Side-chain requirements of a minibinder against a bacterial nucleotidyltransferase

The surface covered by the binder consisted of strands and loops, with a helix contributing at the margin, on a bacterial protein of the nucleotidyltransferase family. The 64-residue minibinder met it with three strands and a short helix. Every structure and binding outcome described here was computed, and none was measured.

Target sequence: MTPEEEALARVVRSLEGLDIVYMVTGSVASSHHGRPRMTHDVDIVIDPSPEGLARLVDELVSSGFYVDAARARDAMWLRRQFNAIDMQTAVKIDLIVRKDRPFSLEELSRRQTADLPGGMRVRLATPEDTILSKLEWARKGGGSEKQLADVAGVVDVHGGALDRAYIDRWARELGVLELWRLVAKPRGLAD

Starting binder: MKRITLRVEIHYVGGNRYLVQVYQYDEDDDDEDADNPFVVLVKASTSEELAEKAREVVERHLRR

Predicted starting complex, target first:
């Protein structure tokens, strides 16, 4: 197991033990669905109650993560993120509180069970929702070349199996339709 | 003139080891960037060595 896989497994165990709805996303999801690349980013969307969040923080601290409890509480109310950092390795797990919007509810409801390296079974974003979230991150932030390359990898692996109507609908809603076409058009999945 | 603001947090984690976290704030305070620090684990036996290691972490962050 890599340090990233080991840390992910520990966090997932706590999430499942506390019955907290979660979804592995980001580069772990795109590596699973598409072309793997070297990444140290571990991103998990979570949908806890305030009480569940407090218990999660306590468990993560007890299992050897550094967590800033005040930042975690702020993230809960602001629907932002906080981090769990493995004190032995500095591996950072980004714990992203679910945004209160239709797409975020949709992707979480659609999450699927996946088997990751190390015999780890997790809840993971679908290929289509991985594409959509990556396109949104590319629009909002730096590193858009990496995000678009990850999207291309998922498209190359899945091809016509992707639900194009679903992607088109949400790409339009999220304001990323032009980015989607940039990746999809050369690959025969958009006009 | 463009300004960036960095907050460097250093947390002792035992065994002469420290987590160095670098938070960056741009002129338009986009809270999402402030949520996602650059993190490195360093070893240091003295405050002088720790300061030098922290400087190196900041340099690595800025080169990203």

The binder's strands faced the target's Tyr66, Ile85, Met87 and Ala90, with Arg71 to one side, while its short helix and adjoining loop approached Arg80, Gln81 and Lys92. Each mutant was built on, and compared with, the working design, meaning the best sequence up to that point.

Consider L41A, which tended to worsen predicted binding. Leu41, on the binder's third strand, had brushed the target from Met87 through Ala90, whereas alanine grazed only Ala90. Even this light coverage apparently mattered, and leucine was retained.

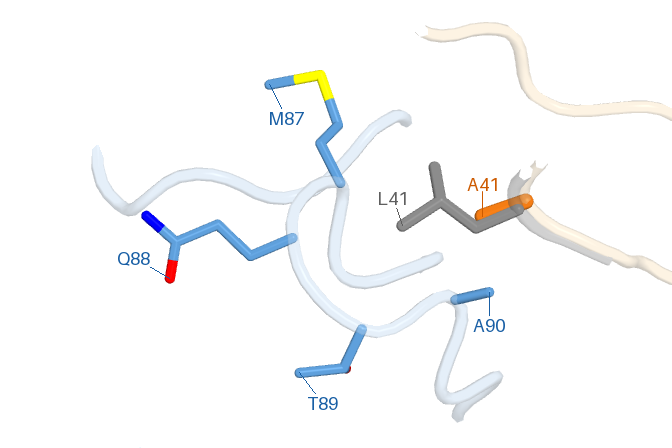
L41A beside target Met87, Gln88, Thr89 and Ala90, with the old side chain gray, the new one orange and target residues blue. Only one of the repeated predictions is pictured each time, with dashes for its possible hydrogen bonds; the discussion ignores those that don't recur across predictions.

As a result of E9R+R17Q+L41R, much predicted affinity was lost, and the complex could not be modelled reliably. The binder's Glu9 had formed a salt bridge with target Arg71, Arg17 had hydrogen-bonded to the Met87 backbone, and Leu41 had bordered the same loop. Reversing a charge opposite Arg71 was a plausible liability, but the swaps could not be separated.

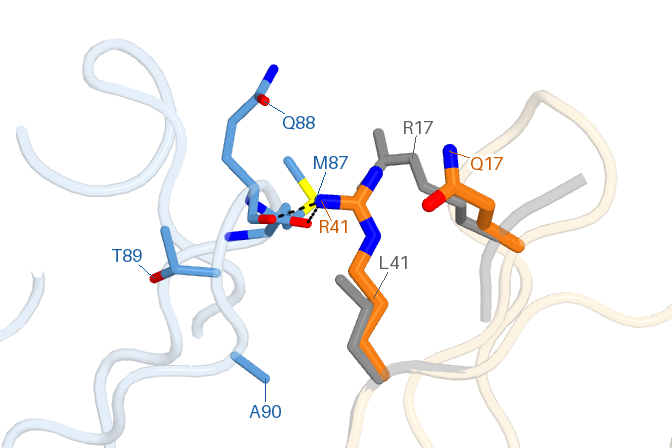
L41R and R17Q near target Met87, Gln88, Thr89 and Ala90.

D31E, placed in the working design, seemed inconsequential for modelled binding. In the binder's short helix, glutamate preserved the salt bridge to target Arg80, though not aspartate's packing or backbone hydrogen bond. Either acid evidently served, and the starting sequence stood.

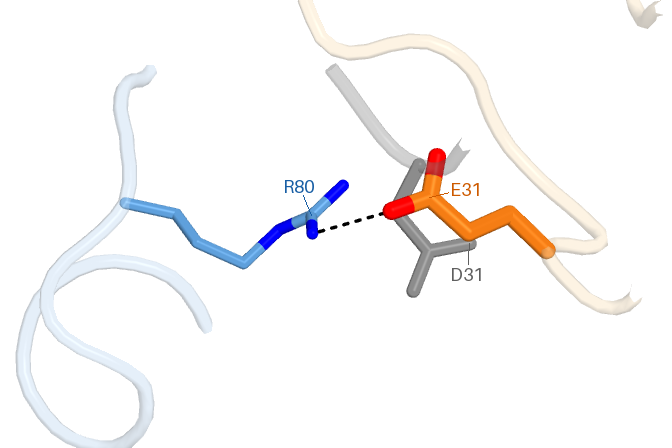
D31E at target Arg80, with the old binder laid onto the new pose.

With R7L on the binder, predicted affinity increased. Arg7, on the first strand, had placed its positive charge near target Arg71. Leucine scarcely touched that residue, so the benefit probably came from relieving repulsion, although the binder's Leu19 also gained packing against Met87. This mutant became the working design.

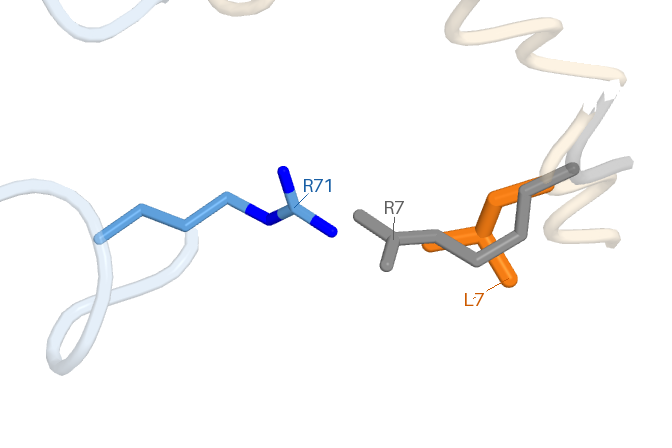
R7L beside target Arg71.

Due to H11D+Y23F+D30L, the modelled interaction was undermined. The binder's Asp11 hydrogen-bonded to and packed against target Tyr66 as histidine had, Phe23 lay against Arg71 as tyrosine had, and position 30 made no lasting contact either way. The swapped residues' contacts thus explained little, but Leu19 lost touch with target Met87 and Ala90. The mutant was set aside.

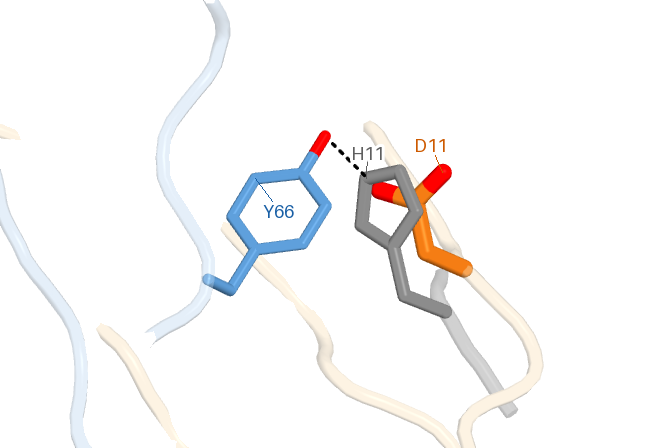
H11D beside target Tyr66.

G15D+D31E+R60E was compared with the working design, and its predicted binding was judged equivalent. Binder positions 15 and 60, in a loop and the second helix, stayed clear of the target. Glu31 kept the backbone hydrogen bond to target Arg80 and added packing, without evident benefit, so nothing was carried forward.

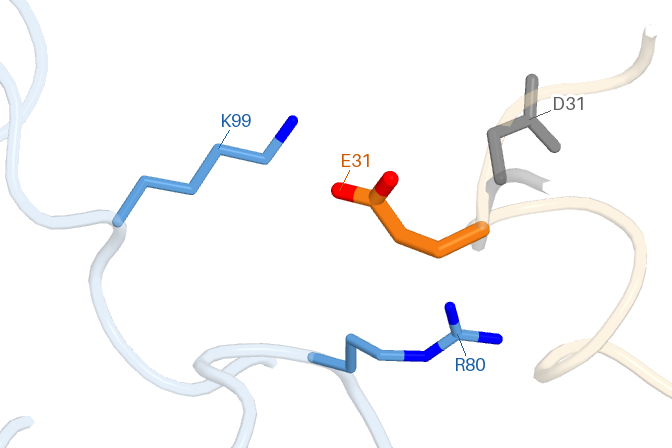
D31E with target Arg80 and Lys99.

Consider E32Y+N36Y, which worsened predicted binding severely and left no dependable model of the complex. In the binder's short helix, Glu32 had paired with target Lys99 and Lys140, while Asn36 in the next loop had hydrogen-bonded to Lys92. Bulky, uncharged rings may have suited this basic surface poorly, though neither swap was tested alone.

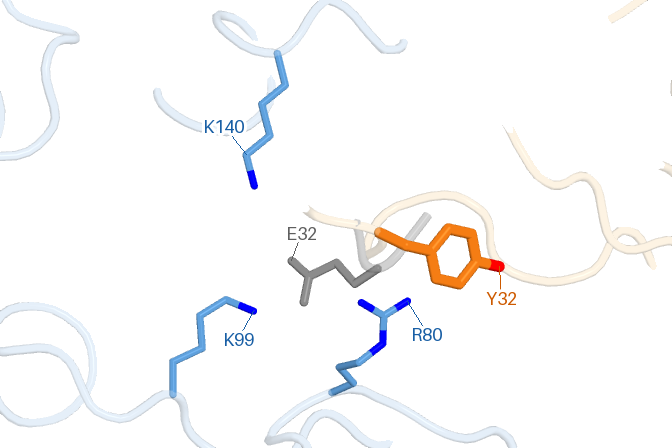
E32Y near target Arg80, Lys99 and Lys140, with the mutant laid onto the earlier design's pose.

As a result of H11F+D35N+N36F, predicted affinity fell sharply, and the binder's placement became uncertain. Its His11 had hydrogen-bonded to target Tyr66, Asp35 had formed a salt bridge with Arg80, and Asn36 had bonded to Lys92. Phenylalanine side chains cannot make such hydrogen bonds and asparagine lacks the charge, so any of these losses could have contributed.

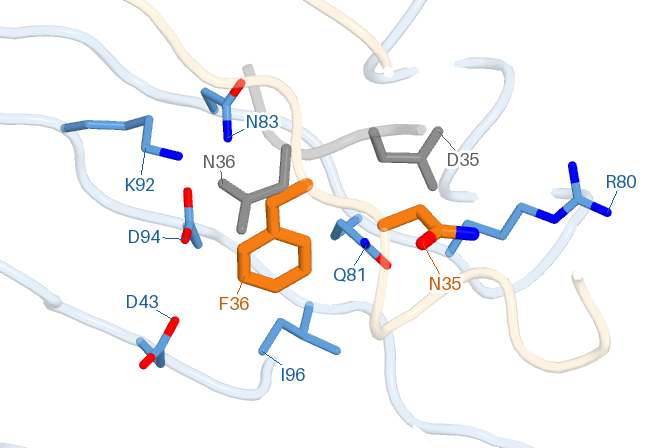
N36F and D35N among target Asp43, Arg80, Gln81, Asn83, Lys92, Asp94 and Ile96.

R17F+P37I appeared highly unfavorable to predicted binding, yielding no trustworthy arrangement of the chains. The pair removed the binder arginine that bonded to the target's Met87 backbone, along with a loop proline resting on Asn83 and Lys92. Proline restricts the backbone, so the loop's shape may also have suffered.

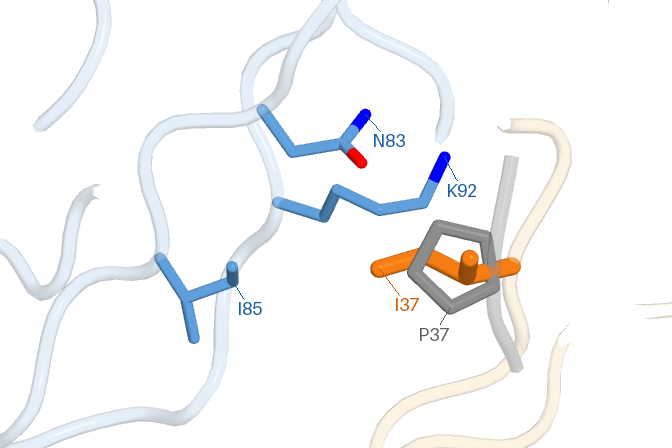
P37I near target Asn83, Ile85 and Lys92.

With L19V+D30N on the binder, predicted affinity decreased. Leu19, on the second strand, had packed against target Ile85, Met87 and Ala90, whereas the shorter valine only skimmed Ile85. Hydrogen bonds from binder Arg17 to Met87 and from Asp31 to Arg80 also vanished. Since position 30 made no steady contact, valine was the likelier cause, though unproven.

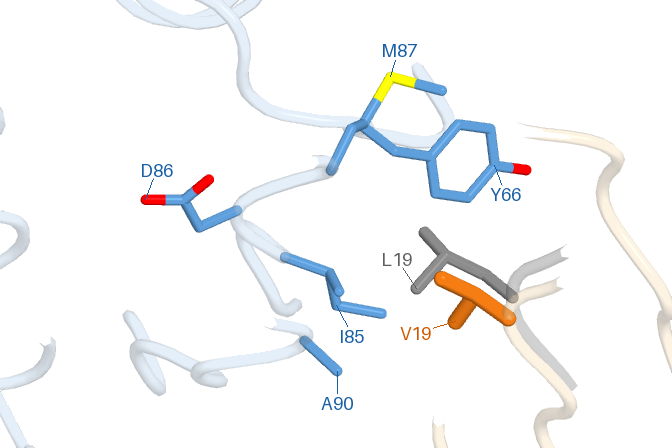
L19V among target Tyr66, Ile85, Asp86, Met87 and Ala90.

Due to L19M, the modelled interaction was badly undermined. Methionine packed against target Tyr66 and Ile85 but gave up Met87 and Ala90. Hydrophobicity alone was therefore insufficient, and the site seemed to favor leucine's branched shape over a longer, flexible chain.

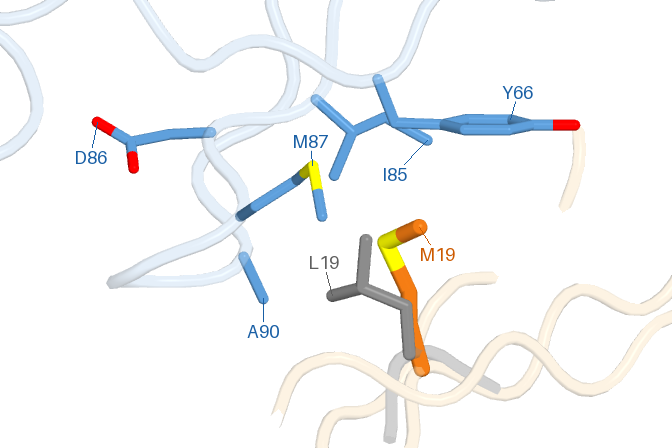
L19M among target Tyr66, Ile85, Asp86, Met87 and Ala90.

V39T was set against the working design, and its predicted binding was judged far worse, with no reliable complex emerging. Val39, on the binder's third strand, had packed against target Ile85 and Lys92. Threonine is similar in shape but has a hydroxyl in place of a methyl, suggesting that this spot needed a nonpolar group.

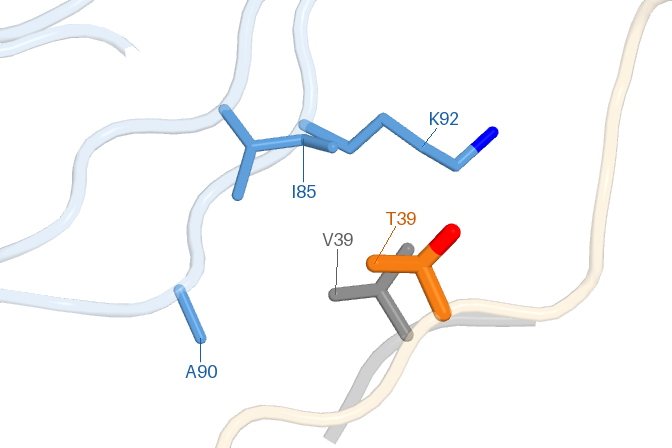
V39T near target Ile85, Ala90 and Lys92.

Consider L19P, which greatly worsened predicted binding. Proline touched only target Tyr66, abandoning Ile85, Met87 and Ala90. The binder's Val13 gained contact with Tyr66, and Leu41 with Met87 and Ala90, but Gln21 lost Ile85 and Pro37 lost Lys92. Besides covering less surface, proline lacks a backbone amide hydrogen and may have distorted the strand. Leu19 remained.

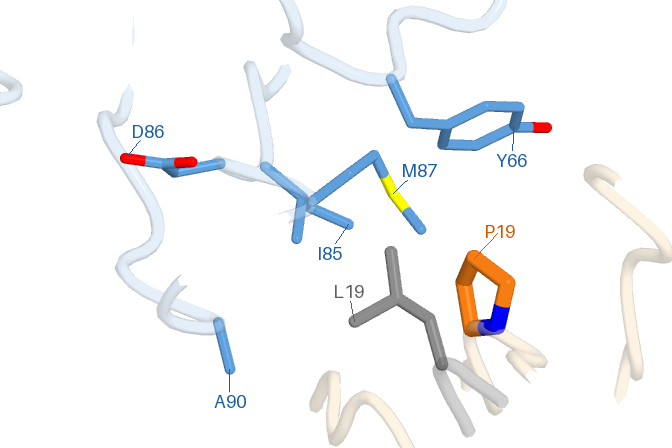
L19P among target Tyr66, Ile85, Asp86, Met87 and Ala90.

As a result of Q21L+Y23F, predicted affinity was gained, and both second-strand swaps entered the working design. Gln21 had packed against target Tyr66 and Ile85; leucine kept only Ile85, but offered it a wholly nonpolar partner. Phe23 lay against Arg71 as tyrosine had. A better hydrophobic match was a reasonable explanation, although credit belonged to the pair.

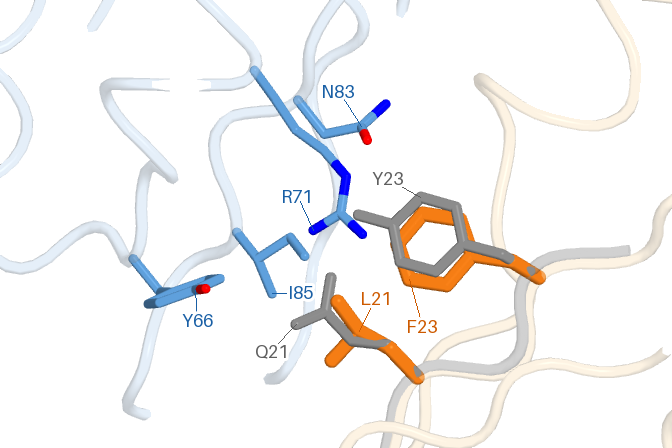
Q21L and Y23F with target Tyr66, Arg71, Asn83 and Ile85.

M1G+I10A+D31E, placed in the working design, seemed favorable to modelled binding and was adopted. Binder positions 1 and 10 had no steady target contact before or after. Glu31 retained the packing and salt bridge with target Arg80 but lost the backbone hydrogen bond. The contacts did not account for the gain, and D31E alone had earlier been neutral.

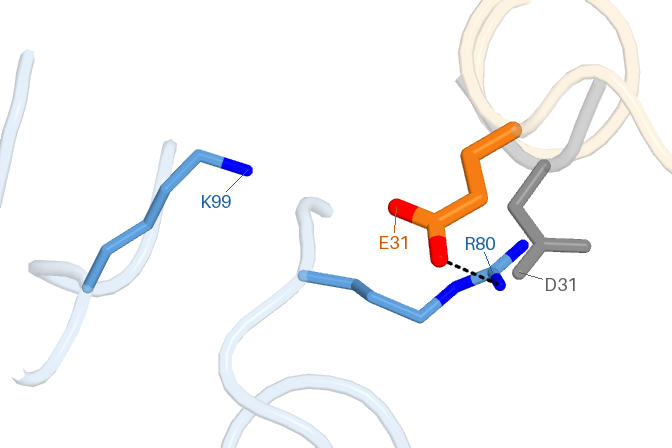
D31E with target Arg80 and Lys99.

With D35Q+N36K+P37R on the binder, predicted affinity decreased steeply, and no credible complex was obtained. The original residues had together engaged target Arg80, Gln81, Asn83 and Lys92. Removing an acid and adding two bases beside Arg80 and Lys92 probably introduced repulsion, and the proline's rigidity was lost as well.

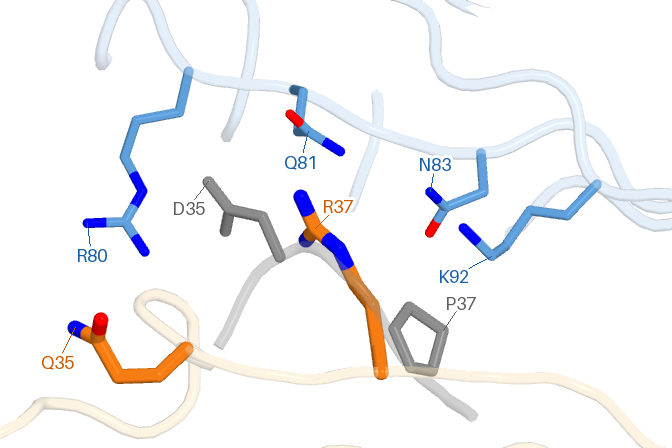
P37R and D35Q near target Arg80, Gln81, Asn83 and Lys92, with the mutant laid onto the earlier design's pose.

Due to N36Q, the modelled interaction was weakened. The longer amide exchanged asparagine's hydrogen bond to target Lys92 for one to Asp94, and packed against Gln81, while the binder's Asp35 lost its packing against Arg80. The new contacts apparently did not compensate, and asparagine was kept.

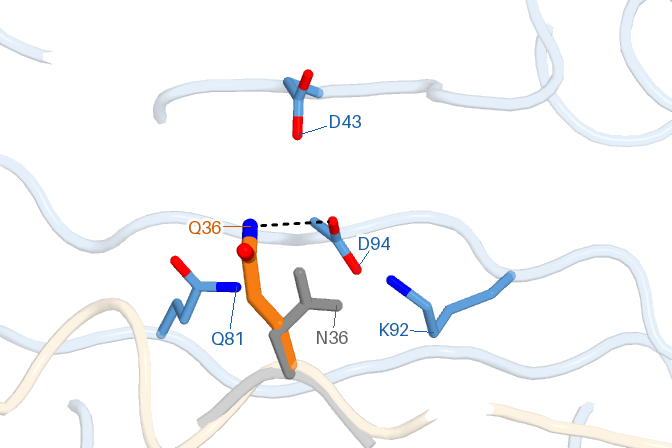
N36Q among target Asp43, Gln81, Lys92 and Asp94.

The best design overall carried M1G+R7L+I10A+Q21L+Y23F+D31E. It was predicted to bind far better than the starting sequence, and its interface was modelled with confidence.

Final binder: GKRITLLVEAHYVGGNRYLVLVFQYDEDDDEEDADNPFVVLVKASTSEELAEKAREVVERHLRR

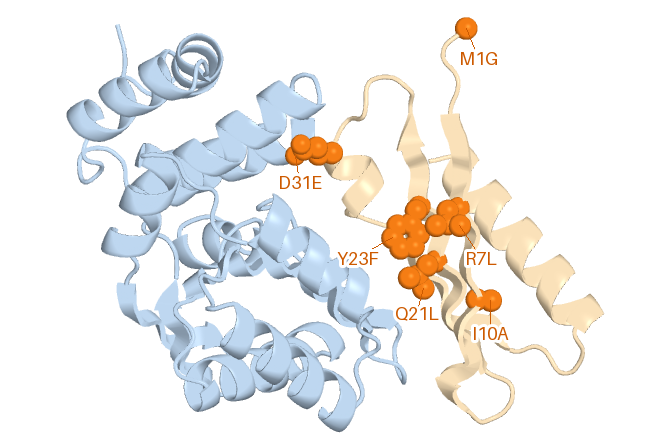
The whole final complex, with the target pale blue, the binder pale orange and side chains differing from the start as orange spheres.

Taken together, the predictions favored a closely fitted nonpolar face over the target's Ile85, Met87 and Ala90. The binder supplied it through Leu19 and Val39, supported by Val13, Leu21 and Leu41. Around that face, the preferred design placed His11 against Tyr66, Arg17 at the Met87 backbone, and Glu9 and Phe23 against Arg71, with a neutral residue at binder position 7. The target's basic patch was best met by acids at binder positions 31 and 35 for Arg80, the short amide of Asn36 for Lys92, and Pro37 against Asn83 and Lys92.

Single swaps argued against methionine or proline at binder position 19, a hydroxyl at 39, a smaller residue at 41, a longer amide at 36 and a positive charge at 7. Less certainly, because the swaps came in groups, the predictions also disfavored replacing Arg17, or introducing bases or bulky aromatics at the binder positions facing the target's Arg80 and Lys92.